# An antibody Fv against the DsbD thioredoxin domain

The starting design was an antibody Fv sitting across several loops of the thioredoxin domain of DsbD, a thiol:disulfide interchange protein from Shigella dysenteriae serotype 1.

Target: WAFGATHTAQTQTHLNFTQIKTVDELNQALVEAKGKPVMLDLYADWCVACKEFEKYTFSDPQVQKALADTVLLQANVTANDAQDVALLKHLNVLGLPTILFFDGQGQEHPQARVTGFMDAETFSAHLRDRQP

Starting design: VH: QVQLVQSGAEVKKPGSSVKVSCKASGYSFDFGQVNWVRQAPGQGLEYLGIIDPFGGFTNYNEKFKGRVTITADKSTSTAYMELSSLRSEDTAVYYCARPVQSPDNGFGPQYVWGQGTMVTVSS VL: DVVMTQSPLSLPVTLGQPASISCRSSQSLLSKHGSNLLYWFQQRPGQSPRRLIYQGSKLDSGVPDRFSGSGSGTDFTLKISRVEAEDVGVYYCMQILQTPYTFGQGTKLEIK

This is the structural model for those sequences.
Amino acid sequence: WAFGATHTAQTQTHLNFTQIKTVDELNQALVEAKGKPVMLDLYADWCVACKEFEKYTFSDPQVQKALADTVLLQANVTANDAQDVALLKHLNVLGLPTILFFDGQGQEHPQARVTGFMDAETFSAHLRDRQP
Amino acid sequence: QVQLVQSGAEVKKPGSSVKVSCKASGYSFDFGQVNWVRQAPGQGLEYLGIIDPFGGFTNYNEKFKGRVTITADKSTSTAYMELSSLRSEDTAVYYCARPVQSPDNGFGPQYVWGQGTMVTVSS
Amino acid sequence: DVVMTQSPLSLPVTLGQPASISCRSSQSLLSKHGSNLLYWFQQRPGQSPRRLIYQGSKLDSGVPDRFSGSGSGTDFTLKISRVEAEDVGVYYCMQILQTPYTFGQGTKLEIK
């Protein structure tokens, strides 16, 4: 039931993010990712840098290739409701943009968090450096 | 308590430049977009541009055609707006403004404005 | 650019009576996630603006509940259920759908 994924057609310029809302949905998605690394993108409609990631970084073929074996999750906190606040508190997220990374065992690597815009070249290098 | 404190009023001649500072206190400067807005005397609000302080990403209102430059200095928690080639029409109060982001209350319920910086352009 | 149009531009109101301000945008401000990307600001005489409403209808911290926002897409309304003397000032809507962000022209609220 953590299933909130958009079934829109994929293009070469877009990553497919599975939408999550709650801490329970995050935990379930981590279990279901079994053995694969996970990237969680925290997003809001008012966040200019979040939109710039989508426009310039997530659209890049090199970035998309580097994320091919990564489970992609997104939490949209635009509504700023109790569930959004609970998720942010659970993750200790201080602001947007914030992108979190979990290993194949579902454990977060906090040193790998991204908390500001990165262009595609910088982000690709970041993805390589965070590897266990 | 979050505050944005701007630099003091300035009187400038046409053709010169002005650089207004906006110092943040009471929260992490790295998060939250800093907007710059101006208000000519007796007029409405006009958007100049935005910076994301952490990554340095900027976006400008094209009306100003490259005359505006917005920067940030993370070590001093200060954003700057520079407007060049000043004209008498640039006489206005210049504001910085931004959302306050807090993990306790989420990212929506507070928005702060600086006190404003009067820039007067006269010959 | 997204054009924001307010009406009325001047709003005299009797103390204790309701006030209503309209804001229309040239394109929908509703995100694909169902959020309206619109703010309302109040600017009292001689002061910096203060945000009252975000996402079209949500009150900022510390804003009295006599203020409310409604509407969706292209048509938005700010209401004051009972106008008080401290409500004198100019009210602006602002879209945050896309840069450059744009404001309505302002509505000057006065006590008649």

All structures and binding changes here were computed, not measured. Numbering is sequential along each chain.

The heavy chain covered target Trp46, Val48 and the Leu94 to Leu96 loop, while the light chain lay around target Asp45. Each trial edited the best design so far, called the reference, and edits were carried forward only where stated.

## Around target Asp45 and Trp46

Trial 1 changed heavy-chain Gln33 to Met and Gly106 to Trp. Gln33 had hydrogen-bonded to the backbone of target Trp46 and Val48, and Gly106 had grazed target Asn80. The variant was predicted to engage as tightly as the reference. In a shifted pose, Met33 lay against target Val48 and Ala49, perhaps offsetting the lost bonds, while Trp106 found no steady partner.

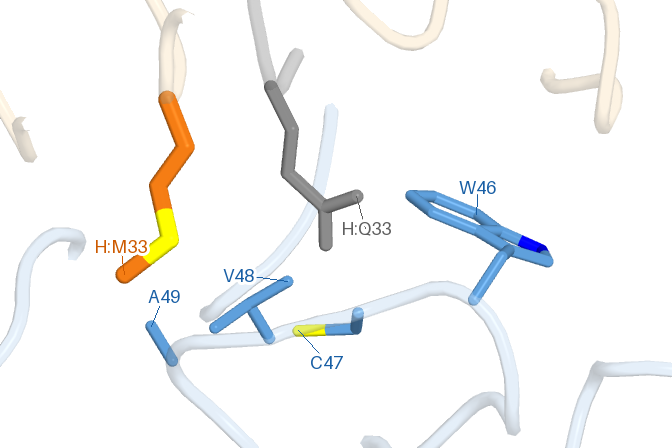
Heavy-chain Gln33 to Met, with the old side chain gray, the new one orange and target Trp46 through Ala49 blue. In every panel, a dashed line is a polar contact in that particular model; the text counts only contacts that most of the models share.

Trial 2 combined heavy-chain Asp52 to Val, at a marginal contact, with light-chain His33 to Tyr. His33 had hydrogen-bonded to target Asp45 and Asn76. The variant was modelled to bind about as well. Tyr33 still met target Tyr43 and bonded to Glu54 and Gln74 instead, suggesting another polar ring could serve.

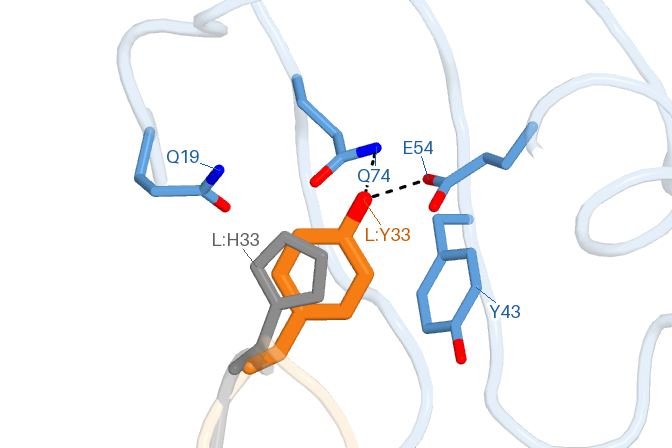
Light-chain His33 to Tyr beside target Tyr43, Glu54 and Gln74.

Trial 3 changed heavy-chain Gly106 to His, near target Asn80, and light-chain His33 to Leu, removing the ring against target Tyr43. Estimated affinity was far below the reference's. The pose was too uncertain for contacts to explain the drop.

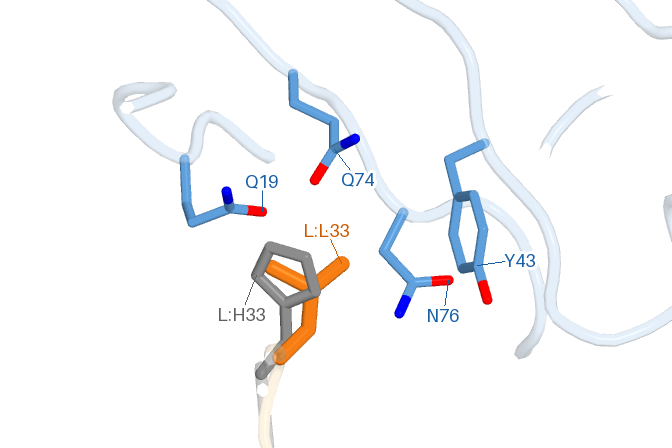
Light-chain His33 to Leu with target Tyr43, Gln74 and Asn76.

Trial 4 changed heavy-chain Gln101 to Thr, light-chain Gln55 to Met and light-chain Lys58 to Met. Gln101 had touched target Gly95, and the others had bonded to the backbone of target Thr78 and Ala79. Predicted engagement matched the reference's. Thr101 bonded to target Leu94's backbone and Met55 met target Trp46, possibly compensating for Met58 losing contact.

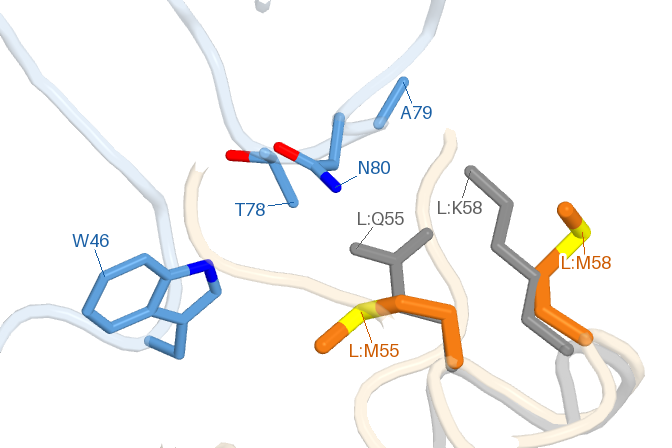
Light-chain Gln55 to Met and Lys58 to Met near target Trp46, Thr78 and Ala79.

## CDR-H1 and the light-chain flank

Trial 5 changed heavy-chain Asp30 to Thr and Gln33 to Glu. Asp30 had lacked a steady partner, whereas Gln33 had bonded to the target backbone at Trp46 and Val48. This binder was predicted to engage more tightly and became the reference. The pose shifted, with Glu33 against target Val48, Thr30 skimming target Thr115 and heavy-chain Phe31 reaching target Leu96. That reseating may explain the gain, though neither edit was tested alone.

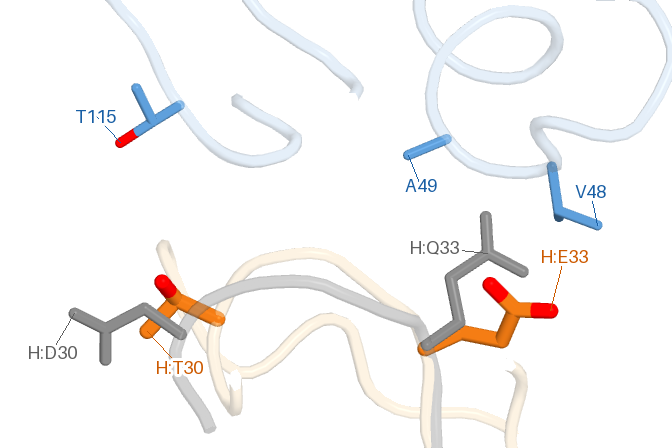
Heavy-chain Gln33 to Glu and Asp30 to Thr with target Val48, Ala49 and Thr115.

Trial 6 changed heavy-chain Thr30 to Lys and Phe31 to Thr. Beside the lightly engaged Thr30, Phe31 had covered target Leu94 through Pro97 and Thr115. The variant was expected to bind worse. The binder moved, Lys30 met target Leu94, and Thr31 bonded to the backbone of target Gly95 and Leu96. Those bonds may have been poor compensation for a broad ring.

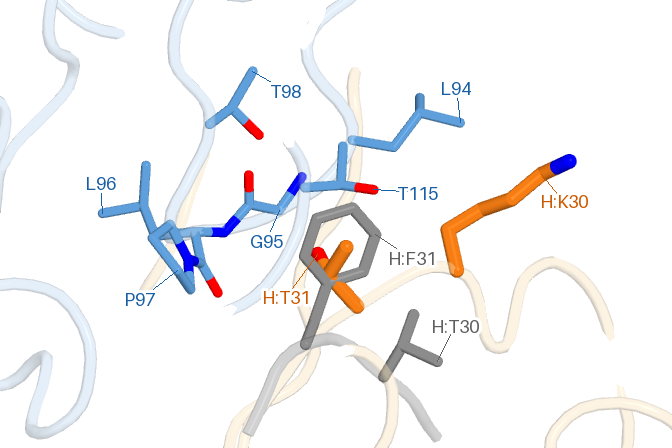
Heavy-chain Phe31 to Thr and Thr30 to Lys along target Leu94 through Thr98.

Trial 7 paired heavy-chain Ser28 to Leu with light-chain Tyr101 to His. Ser28 had made no steady contact, and Tyr101 had brushed target Val48 and Glu52. Estimated affinity stayed close to the reference's. Leu28 reached target Leu94 and His101 still grazed Val48, suggesting both positions were peripheral.

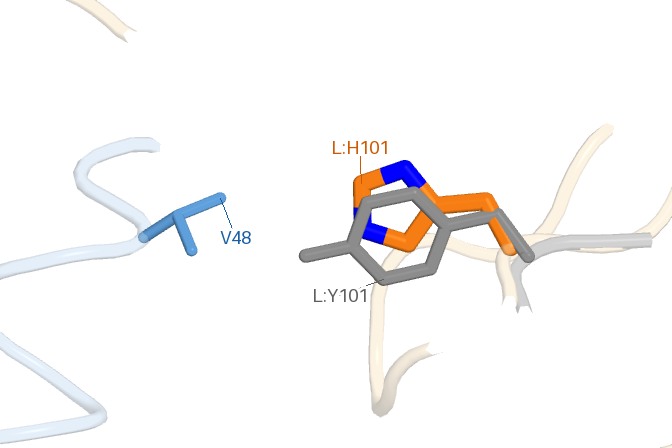
Light-chain Tyr101 to His near target Val48.

Trial 8 changed heavy-chain Phe31 to Ile, on the target's Leu94 loop, and light-chain Ser35 to Tyr, against target Asp45. Computed engagement was weaker than the reference's. In an altered pose, Tyr35 reached target Thr78 and Ala79, but Ile31 missed target Leu96 and Pro97. As with threonine, a short branched side chain may have covered too little.

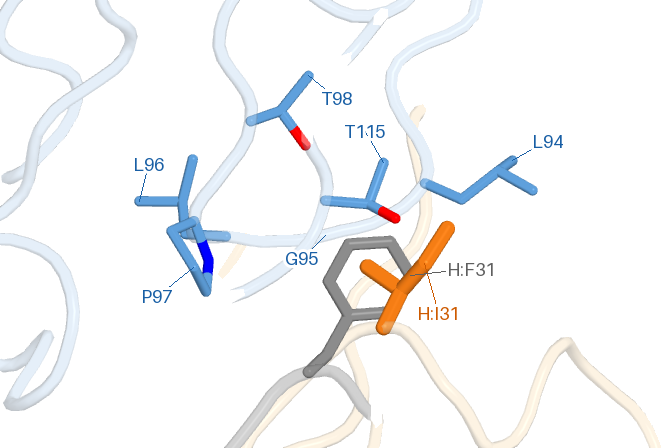
Heavy-chain Phe31 to Ile beside target Leu94 through Thr98 and Thr115.

## CDR-H3, CDR-H2 and neighbouring loops

Trial 9 changed heavy-chain Phe107 to Ile and Gly108 to Ile. Phe107 had rested on target Trp46, Leu88, Leu94 and Gly95, while Gly108 had hardly reached Trp46. The binder was predicted to hold as tightly as the reference. Ile107 kept much of that hydrophobic patch, and Ile108 met target Trp46 and Asn80, perhaps making up for the ring.

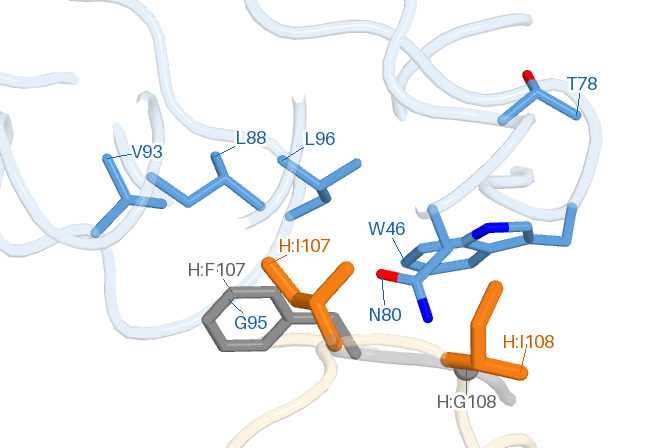
Heavy-chain Phe107 to Ile and Gly108 to Ile among target Trp46, Asn80 and Leu88.

Trial 10 changed heavy-chain Phe57 to Val, light-chain His33 to Val and light-chain Thr99 to Tyr. Their respective target partners had been Tyr56 and Phe117, Tyr43 and Glu54, and Tyr56. The variant was modelled to bind worse. The pose shifted, Val57 and Tyr99 met target Val48, and Val33 made only glancing contact. Losing the hydrogen bonds of His33 and Thr99 plausibly contributed.

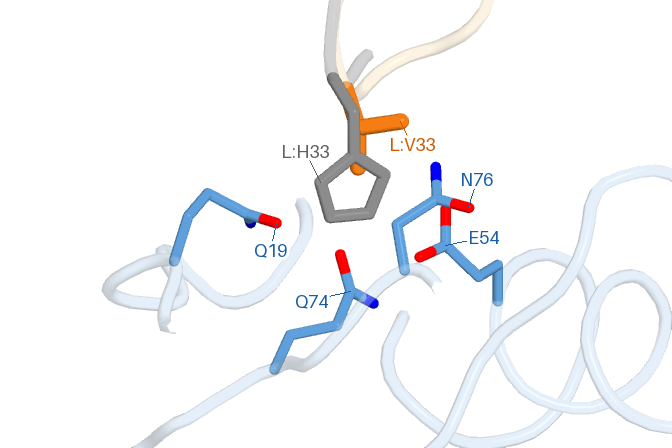
Light-chain His33 to Val with target Glu54, Gln74 and Asn76.

Trial 11 changed heavy-chain Gln101 to Tyr and light-chain Gln55 to Ala. Gln101 had bonded to target Leu96's backbone, and Gln55 had touched target Asp45. Estimated affinity fell below the reference's. Tyr101 kept the packing without the bond and Ala55 lost contact, so either loss could have mattered.

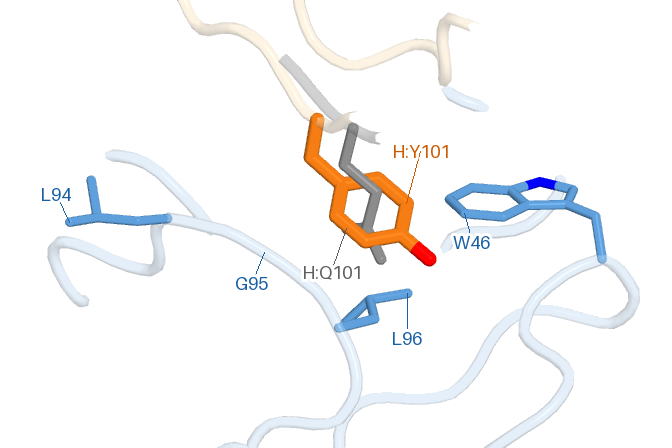
Heavy-chain Gln101 to Tyr beside target Trp46, Gly95 and Leu96.

Trial 12 changed heavy-chain Phe31 to Met, heavy-chain Gly55 to Leu and light-chain Leu37 to Gln. On the target, these had respectively covered the Leu94 loop, grazed Phe117 and touched Lys51. Predicted engagement was about as strong as the reference's. After a pose shift, Met31 spanned target Trp46 and Val93 through Gly95, Leu55 met Thr115, and Gln37 bonded to Asp45 and Lys51. Flexible methionine may have stood in for the ring.

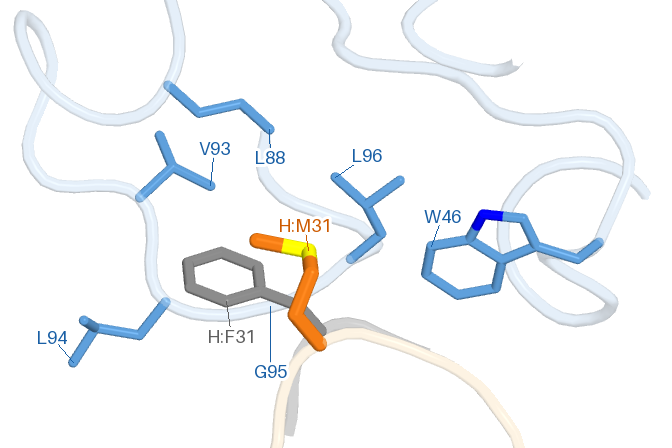
Heavy-chain Phe31 to Met with target Trp46 and Val93 through Leu96.

Trial 13 changed heavy-chain Phe54 to Pro, heavy-chain Phe57 to Tyr and light-chain Ser35 to Asn. Their target contacts had included Thr115, Phe117 and Asp45, respectively. This binder was predicted to engage slightly more tightly and became the reference. Tyr57 added target Val48 and Glu52, and Asn35 hydrogen-bonded to Asp45, perhaps outweighing Pro54's sparse contact.

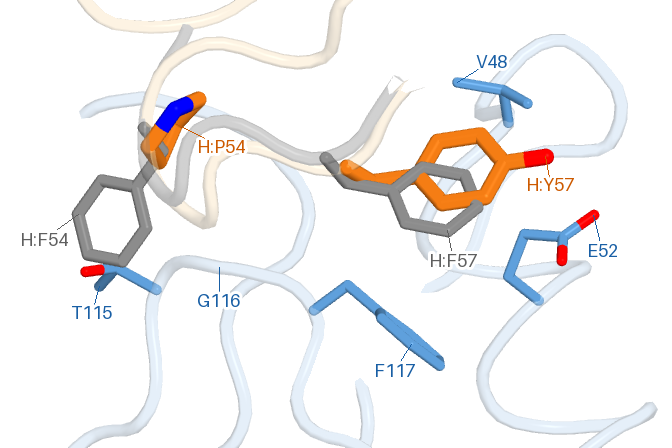
Heavy-chain Phe57 to Tyr and Phe54 to Pro near target Val48, Glu52, Thr115 and Phe117.

## The target's Leu94 loop and the polar rim

Trial 14 changed heavy-chain Gln101 to Ile and Phe107 to Met. Gln101 had bonded to target Leu96's backbone, and Phe107 had bridged target Trp46, Leu88 and Leu94. The variant was expected to bind far worse. Ile101 packed without that bond, and Met107 moved to target Asn80, Asp81 and Val85. Heavy-chain Phe31 also left the Leu94 loop, suggesting a wider disruption.

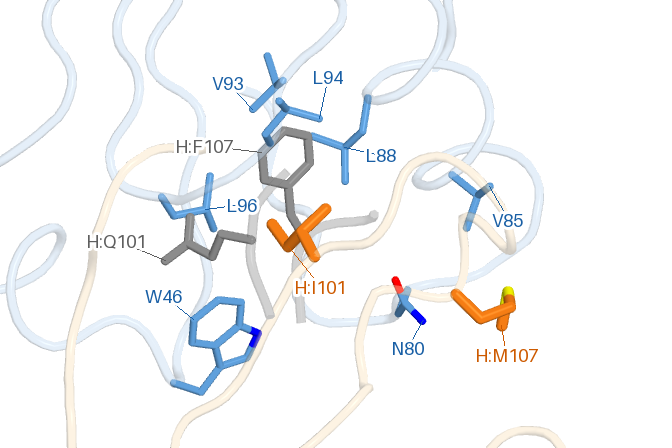
Heavy-chain Phe107 to Met and Gln101 to Ile with target Trp46, Asn80, Val85 and Leu96.

Trial 15 changed heavy-chain Phe31 to Leu and Phe107 to Trp, both previously against target Leu94 and Gly95. Estimated affinity was far lower than the reference's. Leu31 lost target Gly95 and Leu96, and Trp107 left target Trp46 for Lys89 and Asn92. The leucine may have been too small, the tryptophan too bulky, or both.

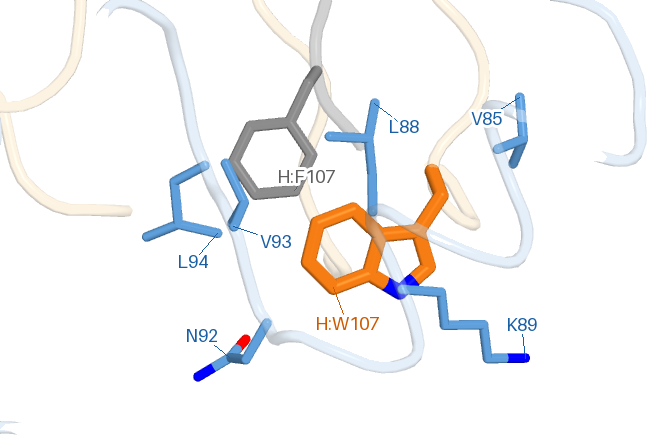
Heavy-chain Phe107 to Trp beside target Leu88, Lys89 and Asn92.

Trial 16 changed heavy-chain Phe107 to Leu and Gly108 to Ile, which had respectively pressed on and skimmed target Trp46. Computed engagement was weaker than the reference's. Leu107 touched the same residues as Ile107 in trial 9, but Ile108 met only target Asn80. The references also differed, leaving the cause unclear.

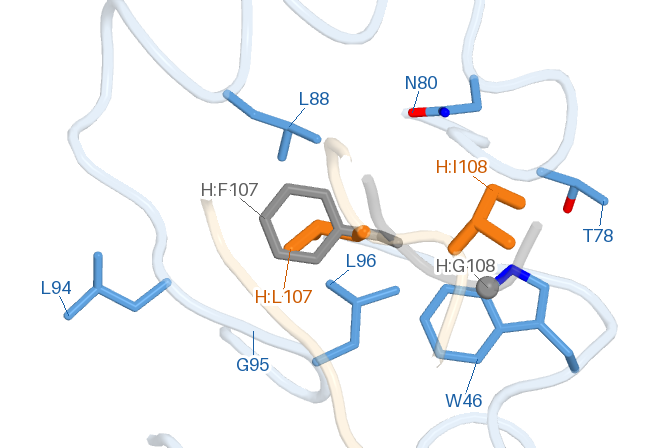
Heavy-chain Phe107 to Leu and Gly108 to Ile among target Trp46, Asn80 and Leu88.

Trial 17 changed heavy-chain Phe31 to Tyr, on the target's Leu94 loop, and light-chain His33 to Tyr, against target Tyr43. The binder was predicted to engage as tightly as the reference. Tyr31 retained target Leu94 and Gly95, while Tyr33 kept Tyr43 and bonded to target Gln74. Keeping both rings probably limited the disturbance.

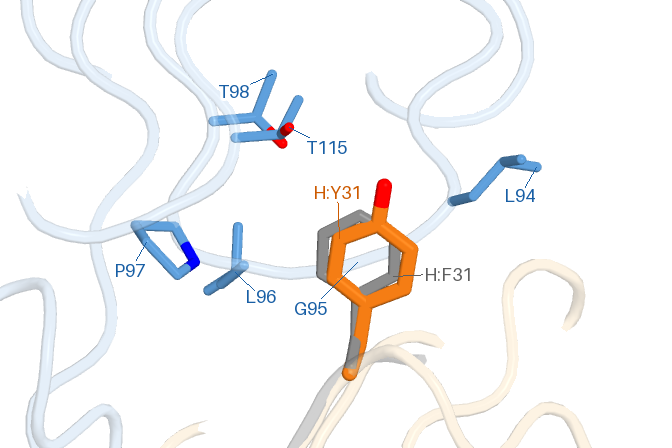
Heavy-chain Phe31 to Tyr along target Leu94 through Thr98.

Trial 18 changed heavy-chain Pro54 to Phe and light-chain Gln98 to Glu. Pro54 had grazed target Thr115 and Gly116, and Gln98 had lacked a steady partner. The variant was modelled to bind slightly better and was kept. In a shifted pose, Phe54 covered target Leu94 through Leu96 and Thr115, while Glu98 formed a salt bridge with target Lys55. Either could have supplied the gain.

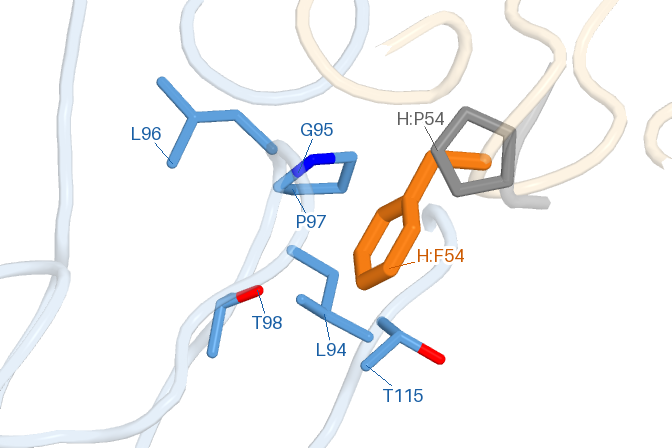
Heavy-chain Pro54 to Phe beside target Leu94 through Thr98 and Thr115.

## The whole interface

The trial 18 variant ranked best overall, with far better predicted binding than the start.

Final design: VH: QVQLVQSGAEVKKPGSSVKVSCKASGYSFTFGEVNWVRQAPGQGLEYLGIIDPFGGYTNYNEKFKGRVTITADKSTSTAYMELSSLRSEDTAVYYCARPVQSPDNGFGPQYVWGQGTMVTVSS VL: DVVMTQSPLSLPVTLGQPASISCRSSQSLLSKHGNNLLYWFQQRPGQSPRRLIYQGSKLDSGVPDRFSGSGSGTDFTLKISRVEAEDVGVYYCMQILETPYTFGQGTKLEIK

It carried heavy-chain Thr30, Glu33 and Tyr57 and light-chain Asn35 and Glu98, with heavy-chain Phe54 restored.

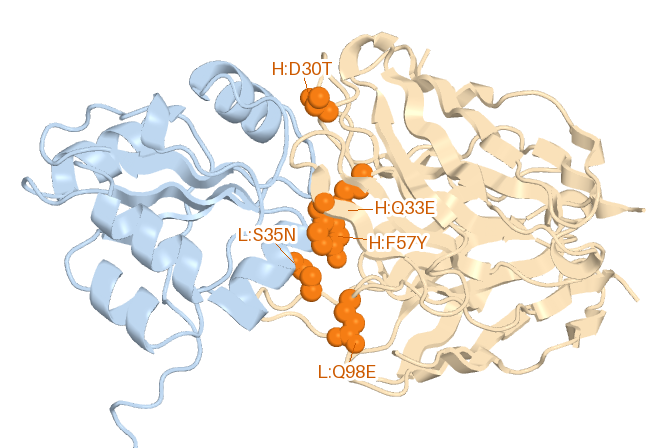
The final complex, with the target pale blue, the binder pale orange and side chains differing from the start as orange spheres.

The predictions favored broad hydrophobic cover of target Trp46 and the Leu94 loop, supplied in the final pose largely by heavy-chain Phe31 and Phe54. Around these, they favored heavy-chain Thr30 and Glu33 bonding to the target backbone, and Tyr57 against target Val48 and Glu52. On the light chain, they favored a polar ring, His or Tyr, at position 33 and possibly an acid at 98 facing target Lys55.

Because edits always came together, the warnings are tentative. Variants with weaker predicted binding carried Thr, Ile or Leu at heavy-chain 31, Tyr or Ile at heavy-chain 101, or an aliphatic residue at light-chain 33. Heavy-chain 101 looked safest as polar Gln or Thr, and 107 as Phe, with Ile tolerated once and Met, Trp and Leu appearing only in lower-ranked designs.